Engineer: The binder covers a strongly acidic patch on a DUF4259 domain-containing protein from Actinomycetes, where helices and loops present glutamates and aspartates beside a tryptophan.

The target sequence is MGTWGPGNFDDDTVADGLSAITDDLIAKIAEVFADEDDDTELQPDEWGGSMAPAWLEILTDIASAGRVGATFPSRSTLEEWRDRYVRVWDEYIDELEPDDDYRIERRQVIVSTFDRAVSLARERES

The starting design, a three-helix minibinder, is QTEEERRRERFQKMARWQARKRLKRAGLDKETRKAAIAELKAEFDENEDATTEEEVQAIMRRVVRRFIEAAQQ

Structure prediction before any mutation:
Amino acid sequence: MGTWGPGNFDDDTVADGLSAITDDLIAKIAEVFADEDDDTELQPDEWGGSMAPAWLEILTDIASAGRVGATFPSRSTLEEWRDRYVRVWDEYIDELEPDDDYRIERRQVIVSTFDRAVSLARERES
Amino acid sequence: QTEEERRRERFQKMARWQARKRLKRAGLDKETRKAAIAELKAEFDENEDATTEEEVQAIMRRVVRRFIEAAQQ
């Protein structure tokens, strides 16, 4: 009834457990973006600015496996998060006096992390 | 940058995040919360000897308490 195969994720109980894990990751990321009027948490040398792309990568890796139960943010939410995160990063990164190579490469990682998530959300909504 | 300096920076970063959460939970407005964080950063700079997590947290709690108590008057 609630089991459809021999795999570890072929079960309704496990699907609910996976949903709880992905919902928690979504909530952690969302907390970083929660204050629409204050970008401080998103600054590249703050806790939230460090954690949000890493948590998003973990969430995207989990969800991209295609297992029943994995939840994921909407495309529009991810696009808003991306645009805001990148804007804040571009505004503040040079205060940290990064090496030119680091600045370029880190920006590419940030953008690709959010774009990958947006692409997955697009596929899930189509 | 030394390992000890990196560790101190990690503790301070986490403490600033925790301070912001405590100040929000206490209902302080945005301008007051920003002032509290600026003071916390200044206290960290003035207390270079505070290198352990416990020492950094003690500074954070002292500053946060001061601002919360001032706001309750």

How do they meet?

Analyst: Every structure and outcome here is a prediction drawn from modeled complexes, with nothing measured. On the binder's first helix, K13, M14 and W17 lie against target W47. Binder R16, R20, K21 and K24 form salt bridges among the target's E31, D35, E41 and E46. From the second helix, K30 and R33 reach the target loop carrying D35 and D37.

Engineer: What does M14L+W17F+E46L do to the binder?

Analyst: It is predicted to be very harmful. Binder M14 and W17 both rest on target W47, while the binder's own E46, on the second helix, has no steady partner. The mutant has no reliable docked position, so there are no new contacts to read, and no single mutation can be blamed.

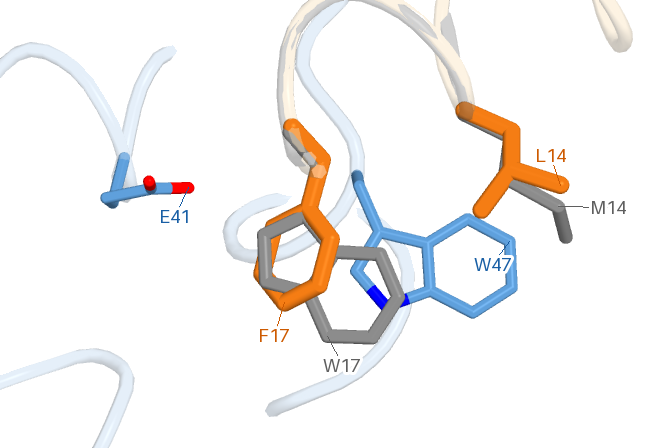
W17F and M14L are overlaid on the earlier pose near target E41 and W47, with old side chains gray, new ones orange and target residues blue. Only one of the repeated predictions is pictured each time, with dashes for its possible hydrogen bonds; some don't hold up in repeat predictions, and the text doesn't count them.

Engineer: And W17Q by itself?

Analyst: That is predicted to be harmless. Glutamine still lies against target W47, so this contact does not require a large ring. Binder R20 and K21 lose salt bridges to target E41 and E31, while binder K30 and K41 gain them with target D35 and E46. The exchanges may roughly cancel, and the starting design remains the running best.

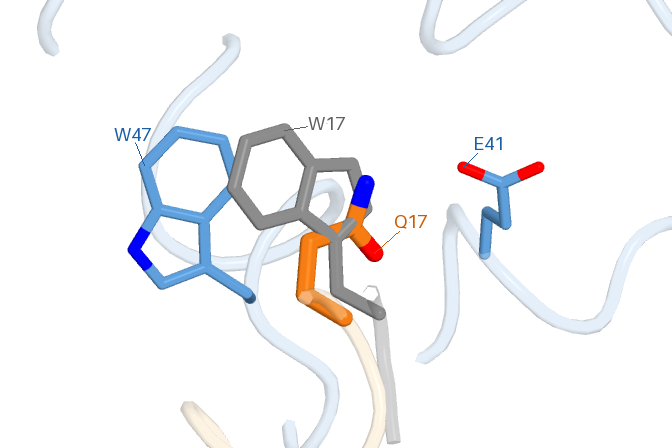
W17Q is shown beside target E41 and W47.

Engineer: How about W17F+Q57E+E69A?

Analyst: The combination is predicted to be strongly harmful. Only binder W17 had a steady contact, with target W47, as Q57 and E69 sit on the third helix. No dependable pose emerges. W17F is common to both setbacks so far, but each time it comes with other mutations.

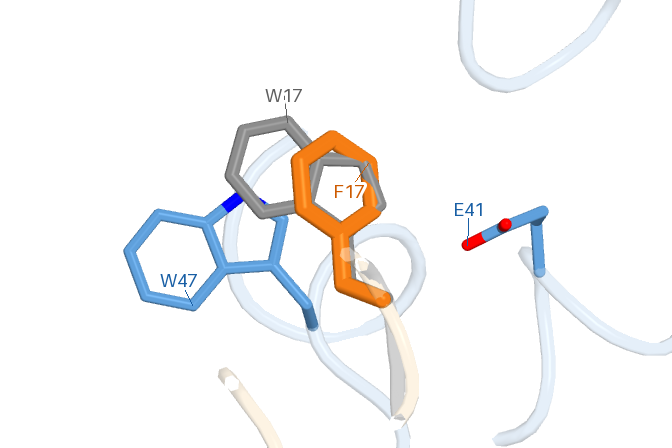
W17F is laid onto the earlier pose by target E41 and W47.

Engineer: What happens with K21Q?

Analyst: It is predicted to be harmless, with no real gain either. Binder K21 had a salt bridge to target E31, and glutamine instead hydrogen-bonds to target E41. A neutral polar group seems an adequate substitute here. The mutation is not kept.

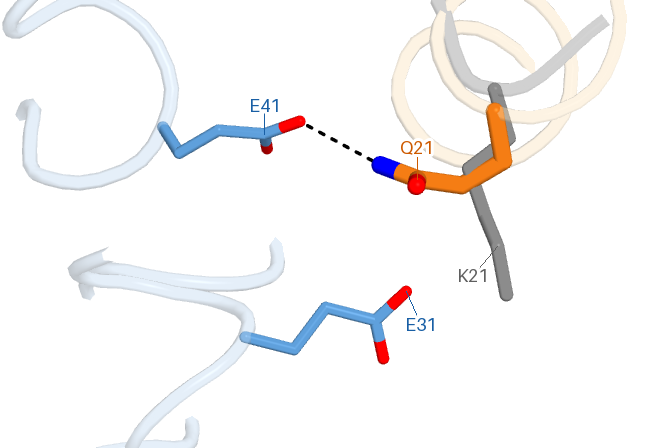
K21Q appears with target E31 and E41.

Engineer: And K13Y?

Analyst: This single mutation is predicted to be very harmful. Binder K13 runs along target D45, E46 and W47 and hydrogen-bonds to S50. With tyrosine, the model cannot place the binder convincingly. A slender, positive side chain probably suits this acidic spot better than a bulky neutral ring.

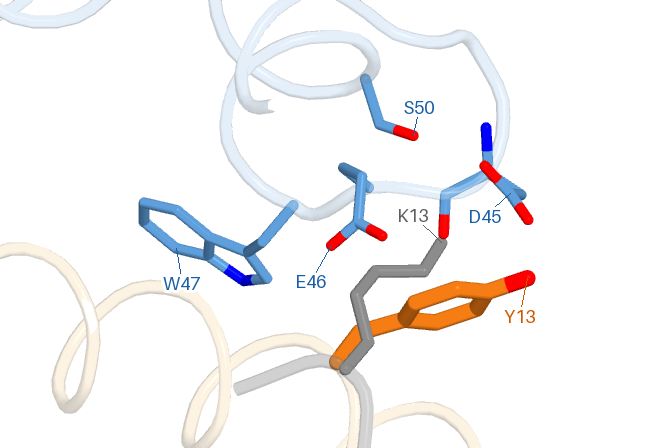
K13Y is shown with target D45, E46, W47 and S50.

Engineer: What about M14L+W17F+K24R?

Analyst: Together they are predicted to be helpful, and this mutant becomes the running best. Binder L14 keeps the contact with target W47, and F17 extends beyond W47 to E31, V32 and E41. Binder R24 bridges to target E31 where lysine bridged to D35. Binder R25 also pairs with E31, while K21 loses that bridge and K13 loses target E46 and S50.

The first mutant also had M14L+W17F, so their effect evidently depends on what accompanies them. Arginine's broad charged group may help anchor the helix, but K24R is not isolated.

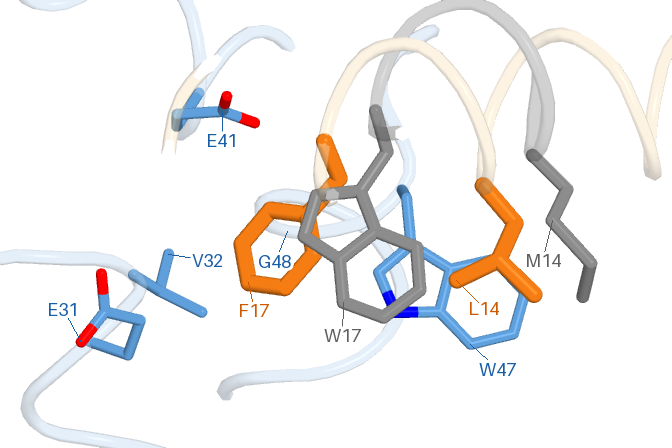
W17F and M14L are drawn with target E31, V32, E41, W47 and G48.

Engineer: On that background, what does Q18E+R33K+R65Q do?

Analyst: It is predicted to be helpful, and all three mutations are carried forward. Binder K33 preserves arginine's salt bridge to target D35, and binder R24 gains contact with target A34. Binder positions 18 and 65 have no steady partner before or after, so the contacts explain little of the gain.

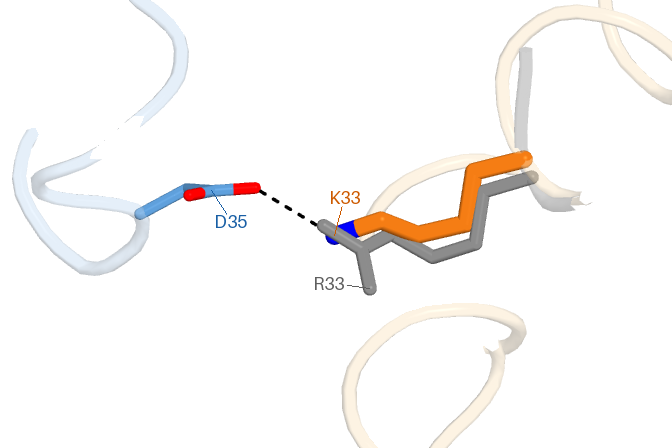
R33K is shown next to target D35.

Engineer: And L14I+F17M+K21R?

Analyst: Those are predicted to be severely harmful. In the running best, binder L14 touches target W47, F17 fits among E31, V32, E41, W47 and G48, and K21 leans on E31. The mutant finds no trustworthy pose. Hydrophobicity and charge are conserved, which suggests that side-chain shape matters somewhere in this group.

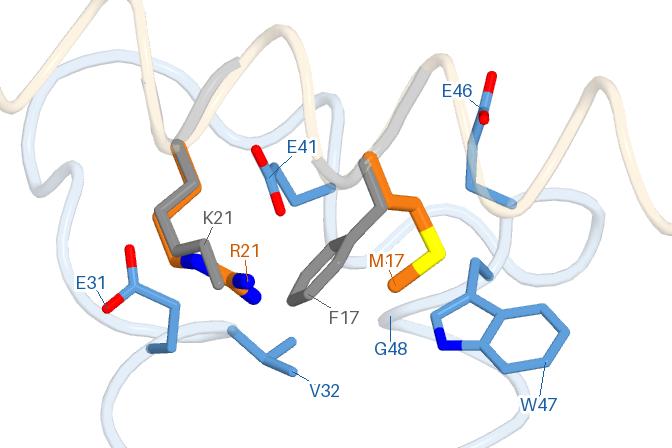
F17M and K21R are overlaid on the earlier pose near target E31, V32, E41, E46, W47 and G48.

Engineer: How does F17L+K21I+R25K fare?

Analyst: It is predicted to be very harmful too. Binder L17 keeps target E41 and W47 but no longer reaches E31, V32 or G48. Binder I21 still touches target E31, whereas K25 only grazes it in place of arginine's salt bridge. Thinner packing and the lost bridge could both contribute.

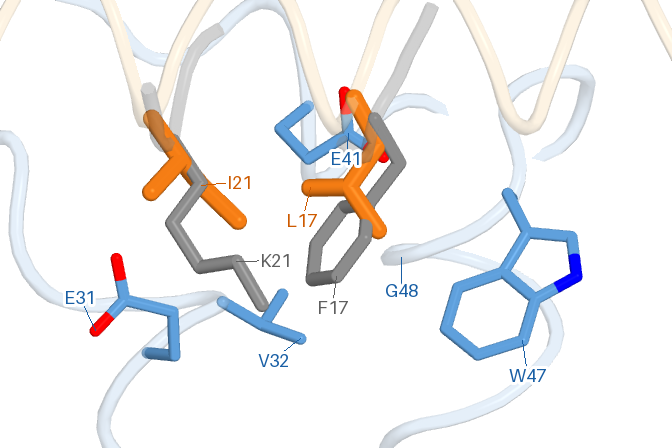
F17L and K21I appear with target E31, V32, E41, W47 and G48.

Engineer: What about K13Q+F17T+K21H?

Analyst: This set is predicted to be strongly harmful, and it leaves no credible pose. Binder K13 had hydrogen-bonded to the backbone of target D45, F17 lay against W47 and its neighbors, and K21 touched E31. Removing positive charge while shrinking the central ring plausibly loses both attraction and fit.

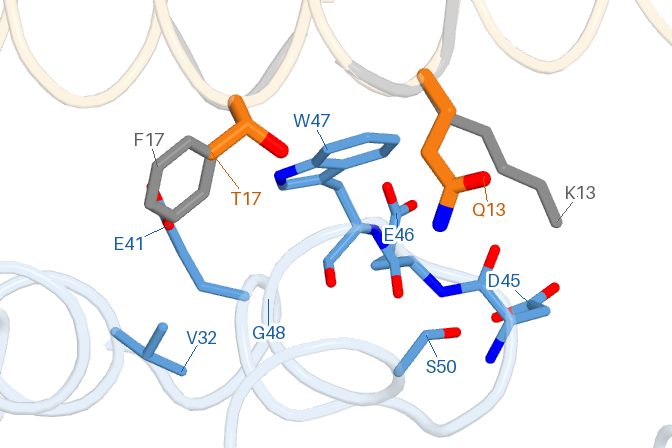
F17T and K13Q are laid onto the earlier pose by target V32, E41, D45, E46, W47, G48 and S50.

Engineer: And F17Q+R20H+K21R?

Analyst: That is also predicted to be very harmful, with the binder's placement uncertain. Binder R20 had rested on target T40 and E41 and bridged to E46, and histidine is shorter and mostly uncharged. Glutamine at binder position 17 was tolerated in the starting design, which casts some suspicion on its companions, though the background now differs.

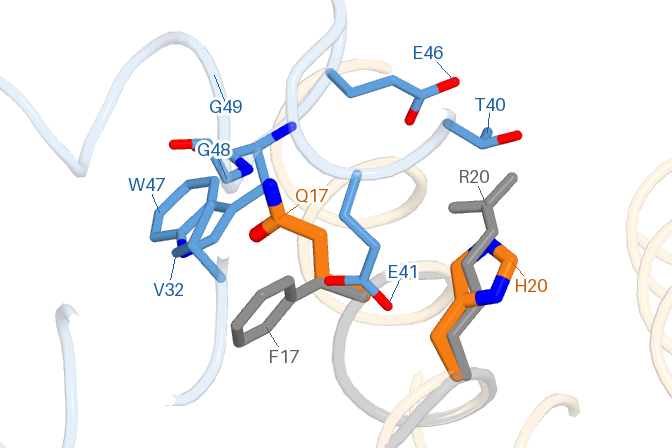
F17Q and R20H are overlaid on the earlier pose near target V32, T40, E41, E46, W47, G48 and G49.

Engineer: What comes of L14S+R24N+R25N?

Analyst: The result is predicted to be very harmful. Binder S14 still touches target W47, but both arginine bridges to target E31 vanish. Binder N24 also loses A34 and just brushes D35, and N25 has no steady partner. Asparagine probably lacks the reach and charge for this part of the surface.

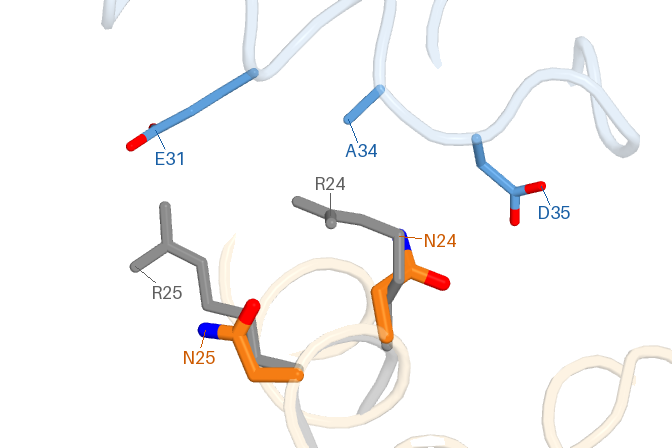
R24N and R25N are shown with target E31, A34 and D35.

Engineer: And R16N+R25I+K33E?

Analyst: They are predicted to be harmful, though less drastically. Binder positions 16, 25 and 33 lose their bridges to target E46, E31 and D35, respectively, and E33 puts a negative charge near target D38. Binder R24 lets go of E31 as well. New bridges from binder K21 to E31, and from K30 to D35 and D38, may soften the loss.

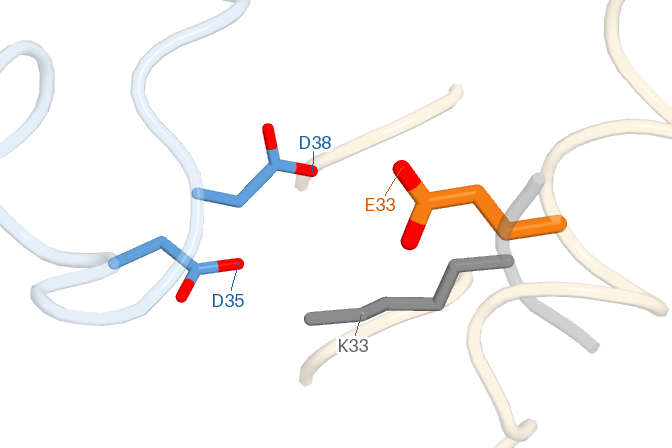
K33E is drawn with target D35 and D38.

Engineer: What does E46L do alone, on the binder?

Analyst: It is predicted to be helpful, and it joins the running best. Neither side chain has a steady target contact, so the interface offers no direct explanation. Leucine favors helices and removes a negative charge from a binder facing an acidic target, and either might matter. The same mutation was in the first mutant, so a poor combination need not condemn each member.

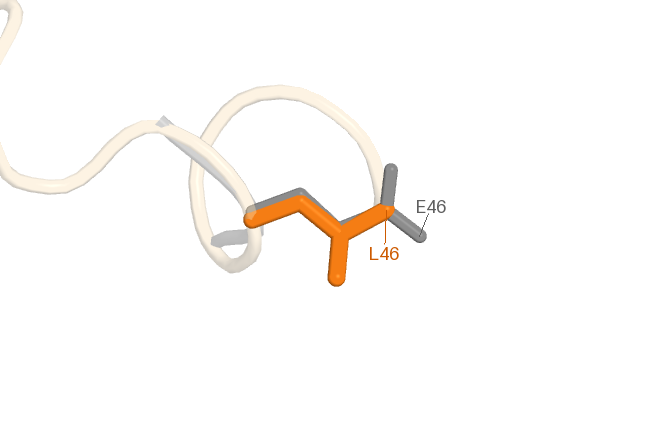
Binder E46L is shown with no target residue close enough to draw.

Engineer: How about E3P+K34D+V64T?

Analyst: That trio is predicted to be very harmful. None of these positions, one on each binder helix, holds the target before or after. Yet the pose shifts, binder R20 loses its bridges to target E41 and E46, and R24 leaves A34. The cause is presumably indirect, perhaps altered charge or helix stability.

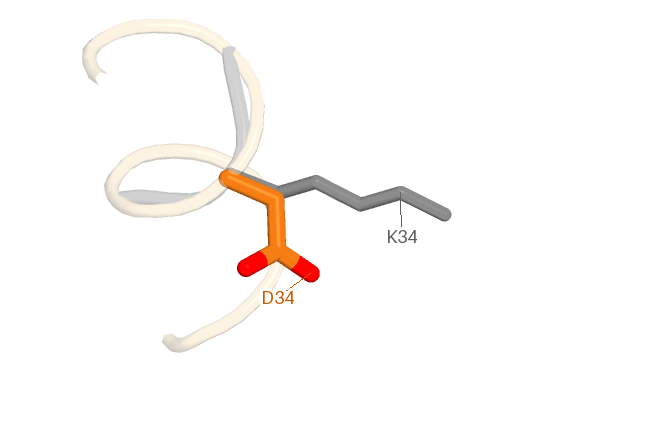
K34D is shown with the old binder laid onto the new pose and no target residue near enough to draw.

Engineer: And R20E+K21L+K30T?

Analyst: It is predicted to be severely harmful, and no convincing complex forms. Binder R20 had bridged target E41 and E46, K21 touched E31, and K30 hydrogen-bonded to the backbone of D37. Glutamate at position 20 would likely repel its former partners, although the two lost lysines may share the blame.

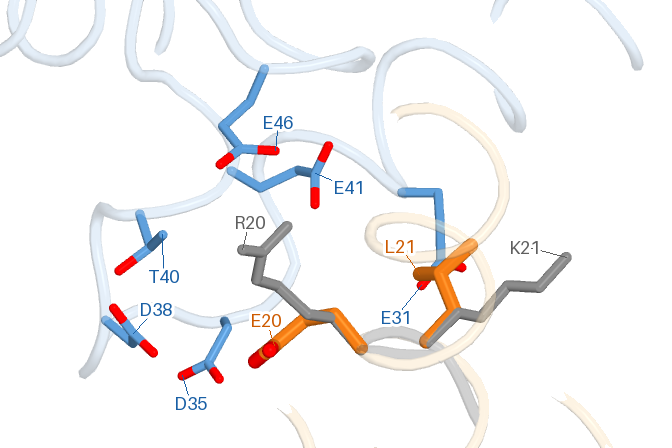
R20E and K21L are overlaid on the earlier pose near target E31, D35, D38, T40, E41 and E46.

Engineer: What about K34D by itself?

Analyst: Even alone, it is predicted to be very harmful. Binder K34 has no steady contact, yet the mutant has no reliable pose. Target D38 is nearby, so the reversed charge may be repelled by that acidic loop. Aspartate is also a poor helix former. This mutation could account for the earlier setback with E3P+K34D+V64T.

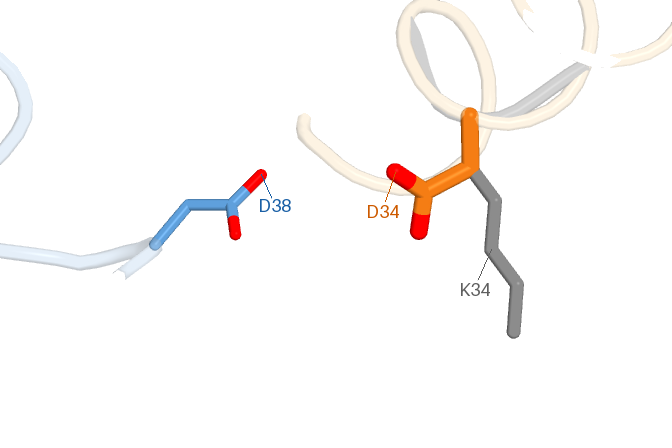
K34D is laid onto the earlier pose near target D38.

Engineer: And L14M+F17W+R24K, which restores the starting residues there?

Analyst: The reversal is predicted to be strongly harmful. Binder M14 still touches target W47, and W17 keeps phenylalanine's partners and adds V32. However, binder K24 loses E31 and D35 and only skims A34, while R25 also loses its bridge to E31. This suggests that the arginine pairing matters more than extra ring contact, though the three mutations are not separated.

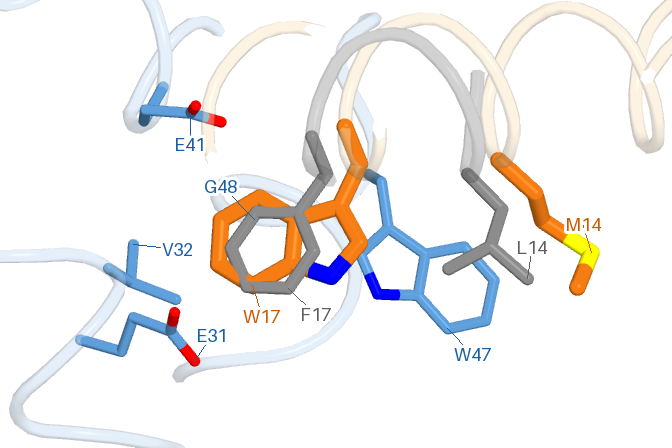
F17W and L14M appear with target E31, V32, E41, W47 and G48.

Engineer: What does K13S+R20M+K33F do?

Analyst: It is predicted to be very harmful, leaving the binder without a dependable placement. Binder K13 had lain along target D45 and W47, R20 bridged E41 and E46, and K33 bridged D35. Every replacement is neutral, so attraction probably fades across the acidic patch.

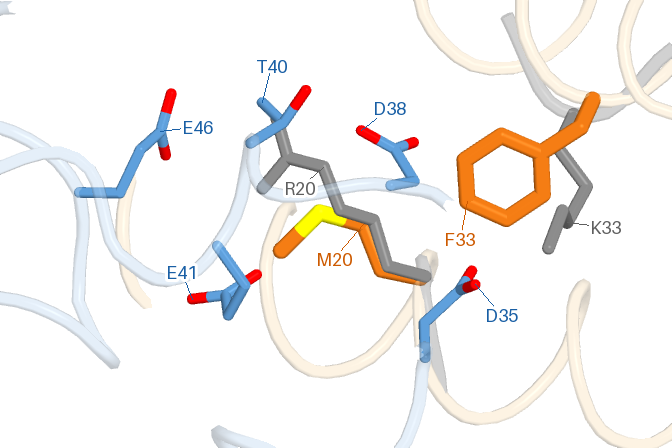
R20M and K33F are overlaid on the earlier pose near target D35, D38, T40, E41 and E46.

Engineer: Which design comes out best overall?

Analyst: The one carrying M14L+W17F+Q18E+K24R+R33K+E46L+R65Q. It is predicted to be far better than the start, and its interface is modeled with confidence.

Its sequence is QTEEERRRERFQKLARFEARKRLRRAGLDKETKKAAIAELKAEFDLNEDATTEEEVQAIMRRVVQRFIEAAQQ

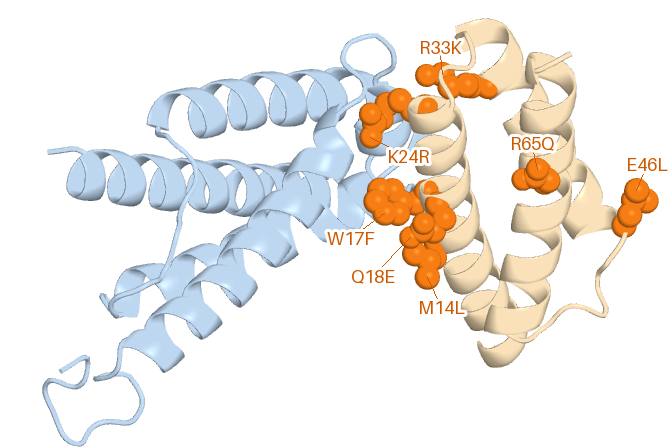
The whole final complex is shown with the target pale blue, the binder pale orange and side chains that differ from the start as orange spheres.

Engineer: So what does this target want from a binder?

Analyst: The predictions favor a compact hydrophobic contact flanked by long, positive side chains. Binder L14 and F17 cover target W47, with F17 also reaching E31 and E41, and they fare best in company with R24. Binder K13 lies along target D45 and W47. Arginines at binder positions 16 and 20 engage target E46, with R20 also bridging E41, while those at 24 and 25 engage E31. Binder K21 touches E31 too, though glutamine is tolerated there in the starting design. On the second helix, K30 meets the backbone of target D37, and position 33 pairs with D35 as either lysine or arginine. Away from the interface, leucine is preferred to glutamate at binder position 46.

The predictions disfavor tyrosine at binder position 13, aspartate at 34, and combinations that shorten, neutralize or reverse the positive side chains facing the target's acids. Since most mutations come in groups, that overall pattern is better supported than the role of any one residue.